# Eighteen-kilodalton protein meets nanobody: substitutions against a YhcH/YjgK/YiaL target

The target was a YhcH/YjgK/YiaL family protein from Clostridia.

Target sequence: MIYDLLANIGNYRGMNRNLDKAIDYLMTVDINTLPLGKTEIDGDRVFLQVMEARTHELTDESYEVHRDYMDIQIDIDGCEVIETALNGVTPIGEYRPDFQKAAACAGAGGRCVMGPGRFILCMAGEAHGPGGCLEKPEDIKKCVVKVAVADERP

Starting nanobody, numbered sequentially like the target: QVQLQESGGGLVQAGGSLRLSCTASGRTDSIHTMGWFRQAPGKDREFVAAITRSGVTTDNAGSVKGRFTISRDNAKNTVYLQMNSLKPEDTAVYYCAADHAWRGGGDYYYDYWGQGTQVTVSS

Backbone model:
């Protein structure tokens, strides 16, 4: 779990080949110019989605976990809270690739205030609860970059 | 925190039309996406259509493209599914669903669900 300024994202190269492709893309392309919907960076290995969302009150059941992809989440317009859970994560319902709904107790992790110029990197297996409002529901625009965990090898 | 109530289901002849409605109540100010799923007996629940808070249709399942139209009235917290050129294969329980974002057509993305309304298309 990495929460930092988008301007610093280059410091996190070298962990995964697909992640390096996502980082290089984000350092060279202005995401504010991207259309709503899917943009492929490297097929299904690295892609992003620009989406509209509405912030909401987070609960102990507002968490999600991915197994096949990492997430880089970036707000284009507006602000949200993304909660993290370091432990005490309990699955809710069935896993369906690439999504597991989950619960975590209060105090299981941190609260990351997001907004333009910030990112959070959630590794596969790291529980996170996106879309939290600061005070009341508001419209936001965001980019979620999906990065496949499995590195391709020649 | 959000309750969804479907209405407008029923029996219709093949080639006919039907309009489903779903009204949200409770903490509706946090809802972004509303949509429809359906489940025929013995089959998995499948995505039908969704619409965002701004009114942009995000997706329609290929099996219903050109026949079904989703629309939304935010003042009434209501989403509609206009079903035209109905086929016996459209027979199912239709479920309204809602979420805080558009995250795809998987039913596991949706936080809120209605009780369902039966649609039966006879030959």
């Amino acid at each position: 779990m990495i929460y930092d300024l988008l301007a610093n994202i280059g410091n996190y190269r070298g962990m995964n080949r697909n992640l390096d492709k996502a980082i290089d893309y984000l350092m060279t392309v202005d995401i504010n110019t991207l259309p709503l919907g899917k943009t492929e960076i490297d097929g299904d290995r690295v892609f992003l989605q620009v989406m509209e969302a509405r912030t909401h009150e987070l609960t102990d059941e507002s968490y999600e976990v991915h197994r096949d992809y990492m997430d880089i989440q970036i707000d284009i317009d507006g602000c949200e809270v993304i909660e993290t859970a370091l432990n005490g994560v309990t699955p809710i319902g069935e896993y369906r690739p690439d999504f597991q709904k989950a619960a975590a107790c209060a105090g299981a992790g941190g609260r990351c205030v997001m907004g333009p110029g910030r990112f959070i990197l959630c590794m596969a297996g790291e529980a996170h609860g996106p879309g939290g409002c600061l005070e009341k529901p508001e419209d936001i625009k965001k980019c979620v970059v999906k990065v496949a965990v499995a590195d391709e090898r020649p | 925190q959000v309750q969804l109530q479907e209405s407008g289901g029923g029996l219709v002849q093949a080639g006919g039309s039907l309009r489903l409605s779903c009204t949200a109540s409770g903490r509706t100010d946090s809802i972004h996406t509303m949509g429809w799923f359906r489940q025929a007996p013995g089959k998995d629940r499948e995505f039908v259509a969704a619409i965002t808070r701004s009114g942009v249709t995000t997706d329609n399942a290929g099996s219903v493209k050109g026949r079904f139209t989703i629309s939304r009235d935010n003042a009434k917290n209501t989403v509609y599914l206009q079903m035209n050129s109905l086929k016996p294969e459209d027979t199912a329980v239709y479920y309204c669903a809602a979420d805080h974002a558009w995250r795809g057509g998987g039913d596991y993305y949706y936080d809120y669900w209605g009780q369902g309304t039966q649609v039966t298309v006879s030959s």

Every structure and binding effect here was predicted from modelled interfaces, not measured.

## 1. Tyrosine 108 to methionine

The first round changed the binder's tyrosine 108, which rested against the target's Arg96 and Phe99 from the CDR3 loop, to methionine. The substitution was flagged as probably neutral for predicted affinity, and the starting sequence remained the working design.

Met108 found no steady partner. The binder's Arg103 and Asp107 lost their salt bridges to the target's Glu64 and Arg96, while Arg103 gained a hydrogen bond to the backbone of target Gln49. The contacts did not explain why these losses cost so little.

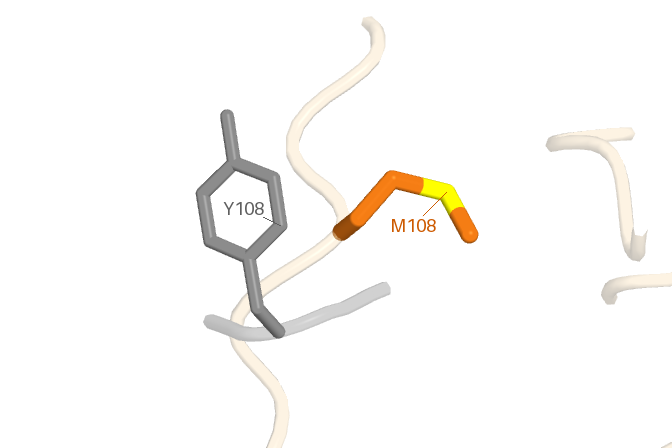
Tyrosine 108 to methionine, with the old binder overlaid on the new pose, old side chain gray and new orange; target residues, blue in close-ups, are too distant to appear. Throughout, dashed lines are the polar contacts of just the one model drawn; only those that persist from model to model count as bonds in the text.

## 2. Aspartate 29 to asparagine, alanine 101 to glycine

Aspartate 29 in CDR1 became asparagine, and alanine 101 in CDR3 became glycine. Asp29 had made a backbone hydrogen bond with the target's Arg54 and touched its Pro137, while Ala101 lay against its Ala53. After these substitutions, predicted affinity was lower.

Asn29 kept both contacts and added a hydrogen bond to Arg54, but Gly101 only grazed target Glu52 and Ala53. Losing a negative charge near an arginine could have hurt, as could losing a methyl group and loosening the loop.

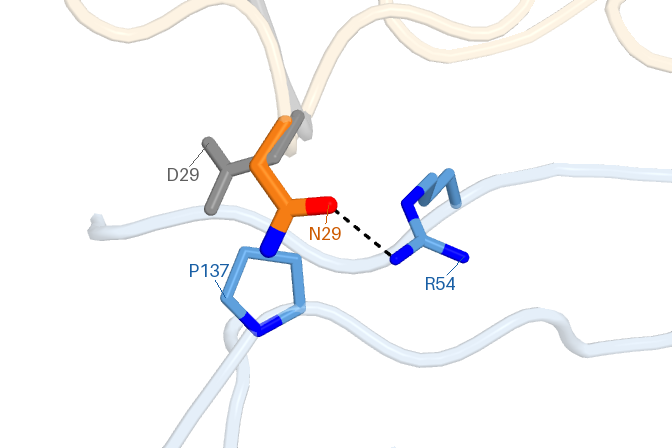
Aspartate 29 to asparagine, with target Arg54 and Pro137.

## 3. Histidine 32 to asparagine

Histidine 32, which sat in CDR1 against the target's Glu52 and Ala53, became asparagine. The variant was expected to bind about as well as the working design and was not adopted.

Asn32 touched only Ala53, and the binder's Asp29 slipped off target Pro137. A smaller polar side chain seemed tolerable in this setting.

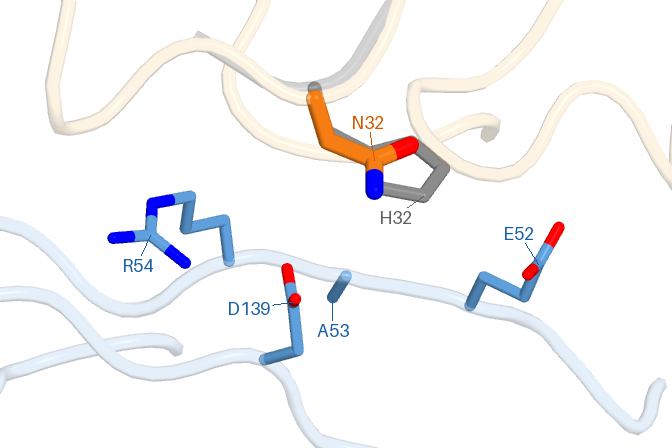
Histidine 32 to asparagine, with target Glu52, Ala53, Arg54 and Asp139.

## 4. Histidine 100 to asparagine, tyrosine 108 to serine

In CDR3, histidine 100 became asparagine and tyrosine 108 became serine. His100 had leaned on the target's His56 and formed a backbone-to-backbone hydrogen bond with its Arg54; Tyr108 had covered its Arg96 and Phe99. Predicted binding strength fell far below that of the working design.

Asn100 kept the backbone bond but left His56, and Ser108 made no lasting contact. The salt bridges from binder Arg103 and Asp107 also disappeared. Round 1 had shed those bridges and the tyrosine without a clear penalty, which cast suspicion on position 100, although serine might have been harsher than methionine at 108.

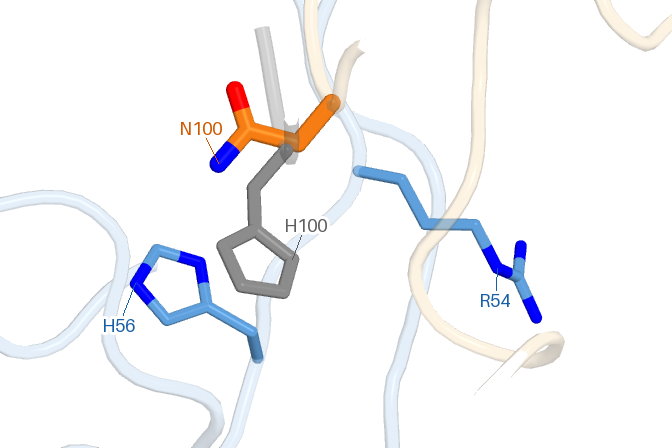
Histidine 100 to asparagine, with target Arg54 and His56.

## 5. Threonine 52 to serine, valine 56 to isoleucine, tyrosine 109 to leucine

This round changed threonine 52 to serine and valine 56 to isoleucine in CDR2, and tyrosine 109 to leucine in CDR3. None had been in steady contact with the target. Modelled in the complex, the variant appeared to be a stronger binder, and it became the working design.

The new residues made no steady contacts either, leaving the gain unexplained and impossible to assign to any one of them.

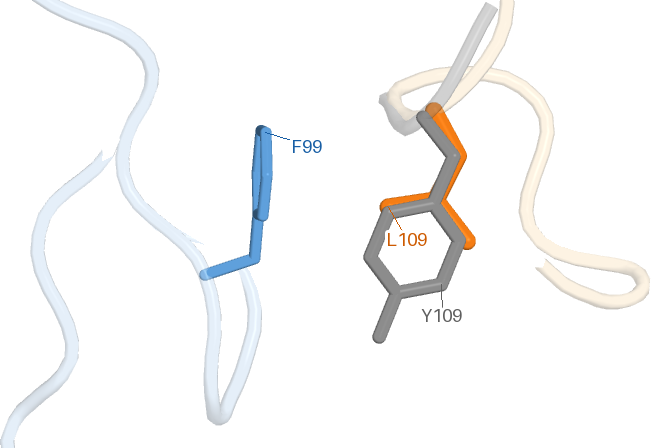
Tyrosine 109 to leucine, with target Phe99.

## 6. Arginine 27 to lysine, isoleucine 56 to valine

Arginine 27 in CDR1, which formed a salt bridge with the target's Glu57, became lysine. Isoleucine 56, with no steady partner, returned to valine. The pair was flagged as a predicted affinity gain and carried forward.

Lys27 preserved the salt bridge, and Val56 stayed out of contact. Either positive side chain could apparently serve Glu57, and the contacts did not reveal which substitution helped.

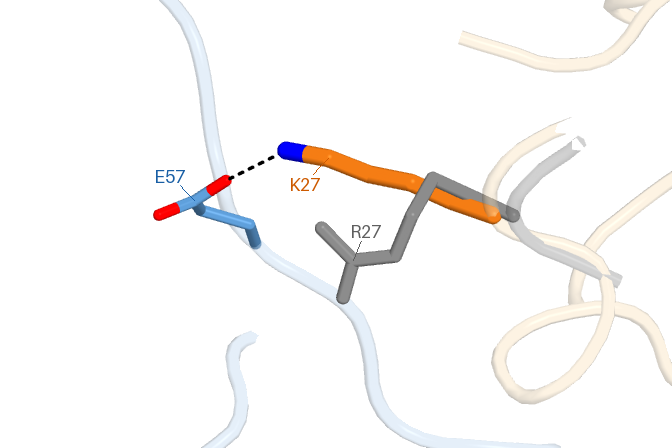
Arginine 27 to lysine, with target Glu57.

## 7. Histidine 32 to asparagine

Histidine 32 to asparagine was tried on the updated working design, where the histidine still lay against target Glu52 and Ala53. This time, predicted affinity was lower.

Asn32 kept both contacts. The binder's Ser52 and Ser54 even gained hydrogen bonds to target Glu52, and its Arg53 gained a salt bridge to target Asp139. These additions did not account for the decline, but the contrast with round 3 suggested that a substitution's effect depended on the surrounding sequence.

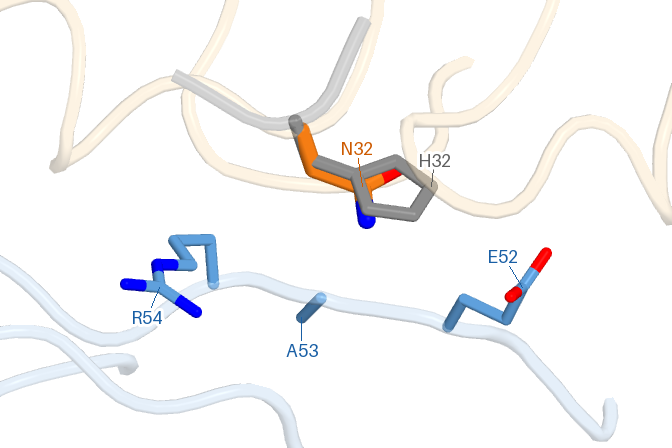
Histidine 32 to asparagine, with target Glu52, Ala53 and Arg54.

## 8. Arginine 53 to tryptophan

Arginine 53 in CDR2 became tryptophan. It had lain against the target's Arg54, bringing two positive charges close together. The variant was expected to fall far short of the working design in binding.

Trp53 had no steady contact with the target. Arginines can stack despite their like charges, and the target's acidic Asp139 was nearby, so a long, positive side chain probably suited this spot better than a bulky ring.

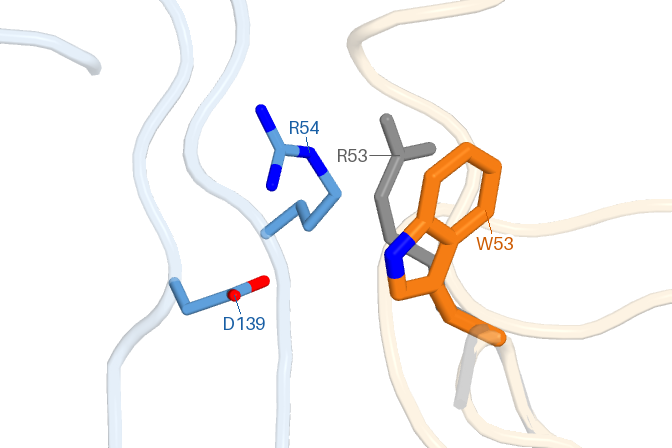
Arginine 53 to tryptophan, with target Arg54 and Asp139.

## 9. Histidine 32 to asparagine, histidine 100 to tyrosine

Histidine 32, against target Glu52 and Ala53, became asparagine, while histidine 100, against target Arg54 and His56, became tyrosine. Predicted binding strength was much lower than for the working design.

Both residues kept their contacts, and Tyr100 also reached target Gly131. However, the pose shifted, and the binder's Ser30 left target Pro137. The larger ring may have displaced the nanobody, adding to the cost of Asn32 seen in round 7.

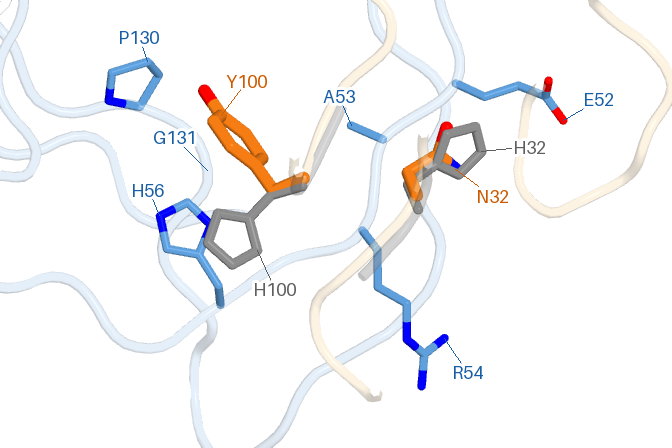
Histidine 100 to tyrosine and histidine 32 to asparagine, with target Glu52, Ala53, Arg54, His56, Pro130 and Gly131.

## 10. Serine 30 to histidine, histidine 100 to serine

Serine 30 in CDR1 became histidine, and histidine 100 became serine. Both had touched the target's His56, with Ser30 also meeting its Pro137 and His100 bonding to its Arg54 backbone. The modelled variant appeared to be a far weaker binder.

Its placement on the target was too uncertain for contacts to be read. Crowding at position 30 and a gap at 100 were both plausible causes.

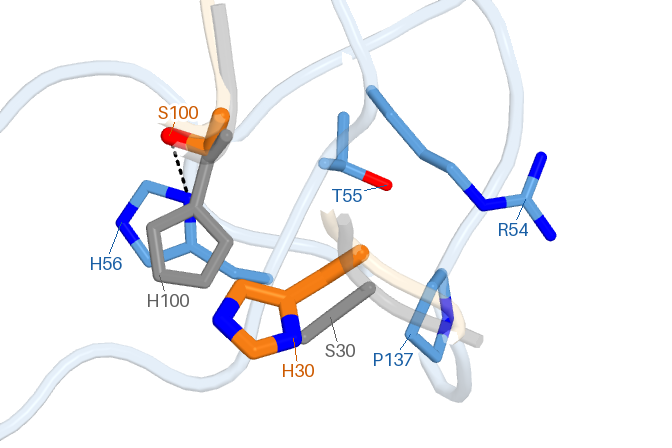
Serine 30 to histidine and histidine 100 to serine, with target Arg54, Thr55, His56 and Pro137.

## 11. Histidine 100 to threonine

Histidine 100, the partner of target Arg54 and His56, was changed on its own to threonine. This was flagged as a large loss of predicted affinity.

Thr100 retained the backbone bond, still touched His56 and even added a hydrogen bond to it. The loss therefore seemed to reflect something subtler, perhaps the fit of histidine's flat ring, which neither smaller residues nor tyrosine reproduced.

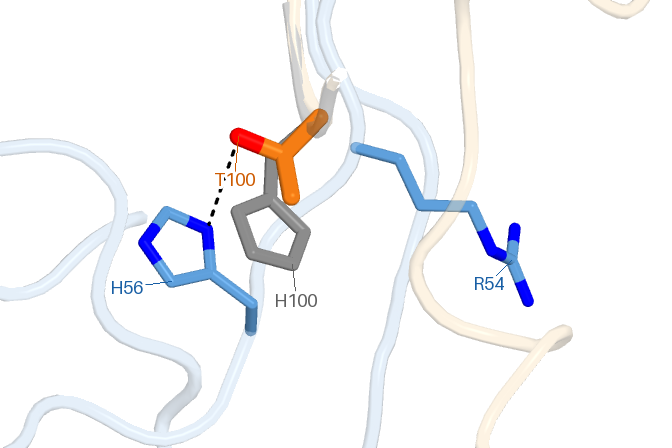
Histidine 100 to threonine, with target Arg54 and His56.

## 12. Glycine 106 to aspartate

Glycine 106, a CDR3 residue with no steady target contact, became aspartate. After the substitution, predicted affinity was higher, and the variant became the working design.

Asp106 had no steady partner either, so no direct contact explained the gain. It may have restrained a glycine-rich loop or added favorable charge in the general vicinity of target Arg96.

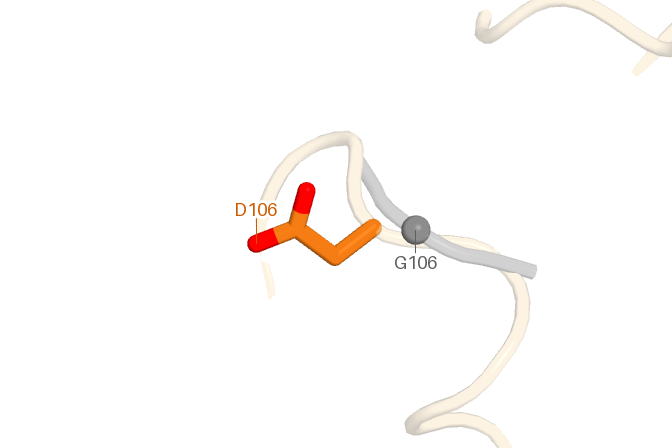
Glycine 106 to aspartate, with no target residue near enough to draw.

## 13. Serine 52 to arginine

The binder's serine 52, which only brushed the target's Glu52, became arginine. The variant was expected to bind less well than the working design.

Arg52 did form a salt bridge with that glutamate. The cost of stripping water from the charges and confining a long side chain may have outweighed the new pairing.

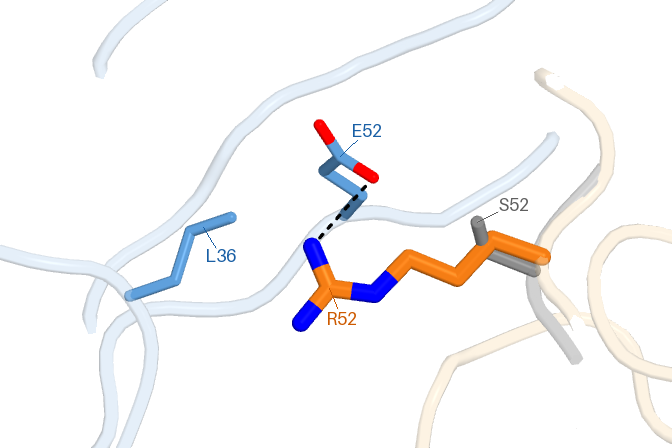
Serine 52 to arginine, with target Leu36 and Glu52.

## 14. Aspartate 29 to methionine

Aspartate 29 became methionine. In the working design it now formed a salt bridge with target Arg54, alongside its backbone hydrogen bond and its contact with target Pro137. Predicted binding strength dropped.

Met29 kept only the backbone bond. This lone substitution suggested that the short, acidic side chain contributed in its own right.

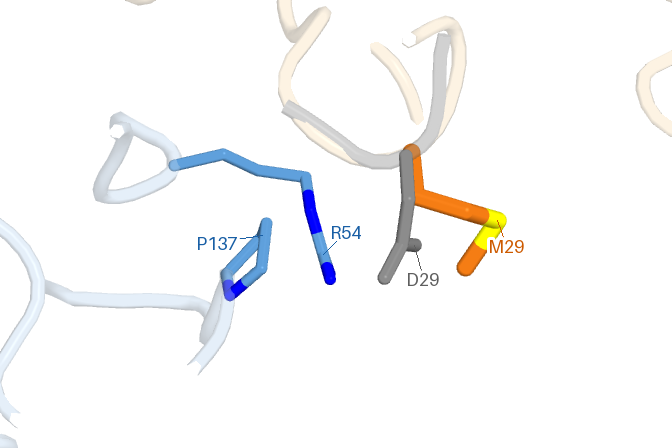
Aspartate 29 to methionine, with target Arg54 and Pro137.

## 15. Aspartate 29 to serine, leucine 109 to tyrosine

Aspartate 29, paired with target Arg54 and touching Pro137, became serine. Leucine 109, which by now rested on target Phe99, reverted to tyrosine. The modelled variant appeared to be a weaker binder.

Tyr109 still met Phe99, whereas Ser29 retained only the backbone bond to Arg54. That echoed round 14, although the tyrosine could have shared the blame.

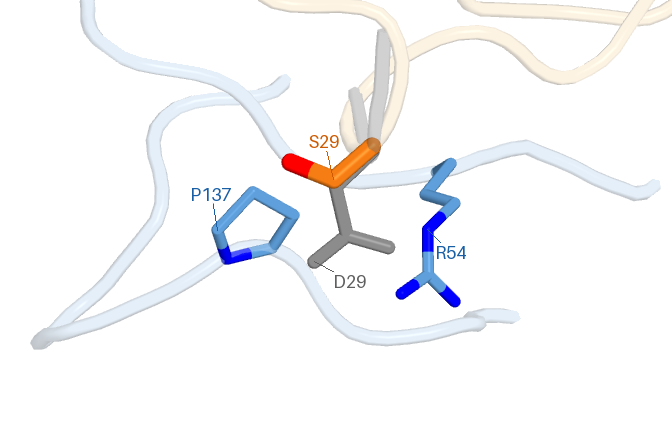
Aspartate 29 to serine, with target Arg54 and Pro137.

## 16. Lysine 27 to arginine, serine 52 to threonine, leucine 109 to tyrosine

Three binder positions reverted: lysine 27 to arginine, serine 52 to threonine and leucine 109 to tyrosine. They had respectively paired with target Glu57, grazed target Glu52 and rested on target Phe99. The combination was flagged as a large predicted affinity loss.

All three contacts survived. The binder's Asp106 gained a salt bridge to target Arg96, and its Tyr108 bonded to the backbone of target Glu94, but its Asp29 lost the salt bridge to Arg54. Lys27, Ser52 and Leu109 seemed valuable as a set, possibly by positioning the loops.

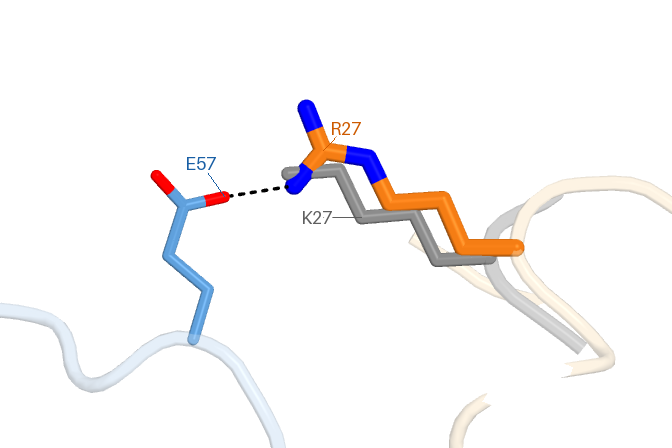
Lysine 27 to arginine, with target Glu57.

## 17. Serine 30 to aspartate, arginine 53 to leucine, aspartate 107 to asparagine

Serine 30 became aspartate, arginine 53 became leucine and aspartate 107 became asparagine. Ser30 had touched the target's His56 and Pro137, Arg53 had lain against its Arg54, and Asp107 had formed a salt bridge with its Arg96. After these substitutions, predicted affinity was much lower.

Asp30 and Leu53 kept their packing, but Asn107 lost its partner. The binder's Asp29 also lost its salt bridge and its Pro137 contact, and Tyr108 left target Phe99. Altering three charges apparently unsettled several parts of the interface, with no single culprit identifiable.

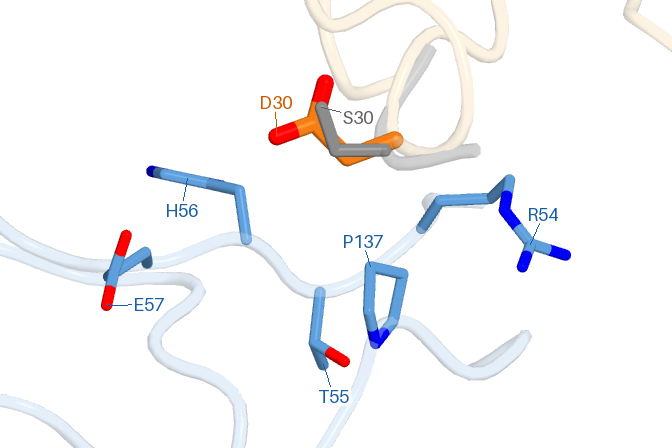
Serine 30 to aspartate, with target Arg54, Thr55, His56, Glu57 and Pro137.

## 18. Lysine 27 to asparagine, histidine 100 to glutamate, tyrosine 108 to arginine

Lysine 27 became asparagine, histidine 100 became glutamate and tyrosine 108 became arginine. Their target partners had been Glu57, Arg54 with His56, and Arg96 with Phe99, respectively. The variant was expected to bind far less well than the working design.

No reliable binding pose emerged. Removing the charge opposite Glu57, replacing the histidine ring and putting a positive charge near Arg96 could each have contributed.

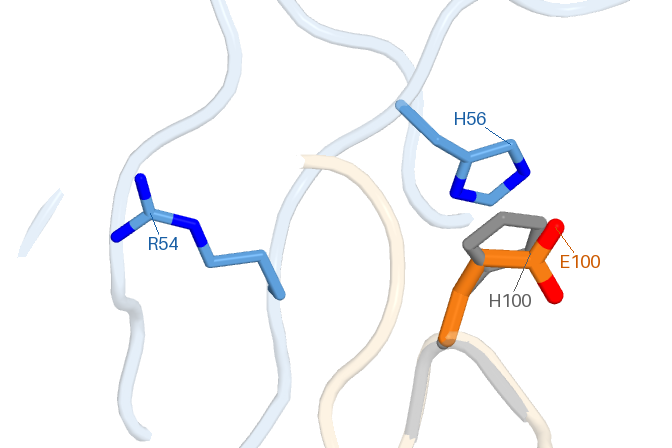
Histidine 100 to glutamate, overlaid on the earlier design's pose, with target Arg54 and His56.

## What the predictions favor for this target

The best design came from round 12, with a confidently modelled interface and far better predicted binding than the start. It carried arginine 27 to lysine, threonine 52 to serine, glycine 106 to aspartate and tyrosine 109 to leucine.

Final sequence: QVQLQESGGGLVQAGGSLRLSCTASGKTDSIHTMGWFRQAPGKDREFVAAISRSGVTTDNAGSVKGRFTISRDNAKNTVYLQMNSLKPEDTAVYYCAADHAWRGGDDYLYDYWGQGTQVTVSS

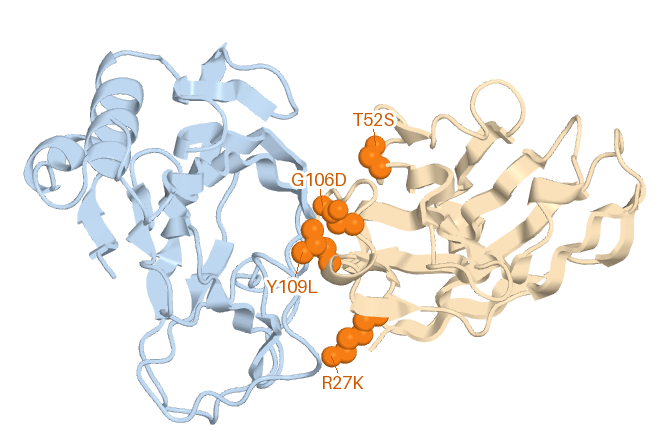
The final complex, with the target pale blue, the binder pale orange and side chains that differ from the start as orange spheres.

The modelled interface centered on the target's stretch from Glu52 to Glu57, where binder His100 and Trp102 made backbone hydrogen bonds to Arg54 and Glu52. The predictions favored histidine at 100, against target His56, since every variant replacing it fared far worse. They also favored acidic Asp29 and long, positive Arg53 around target Arg54 and, less firmly, His32 over target Glu52 and Ala53. Small Ser30 sat against target His56 and Pro137, though it was never changed alone.

Farther out, the favored design matched charges: binder Lys27 with target Glu57, Asp107 with Arg96, and Asp111 with Lys101. Its Tyr108 and Leu109 covered target Phe99, although methionine was tolerated at 108 in the starting design. Aspartate was preferred to glycine at 106 even without a steady contact.

The predictions argued against replacing the binder's His100, neutralizing Asp29, making position 53 hydrophobic or putting arginine at 52. They also warned against choosing a substitution just because it adds a hydrogen bond or salt bridge, since several variants gained one and were still predicted to bind less well.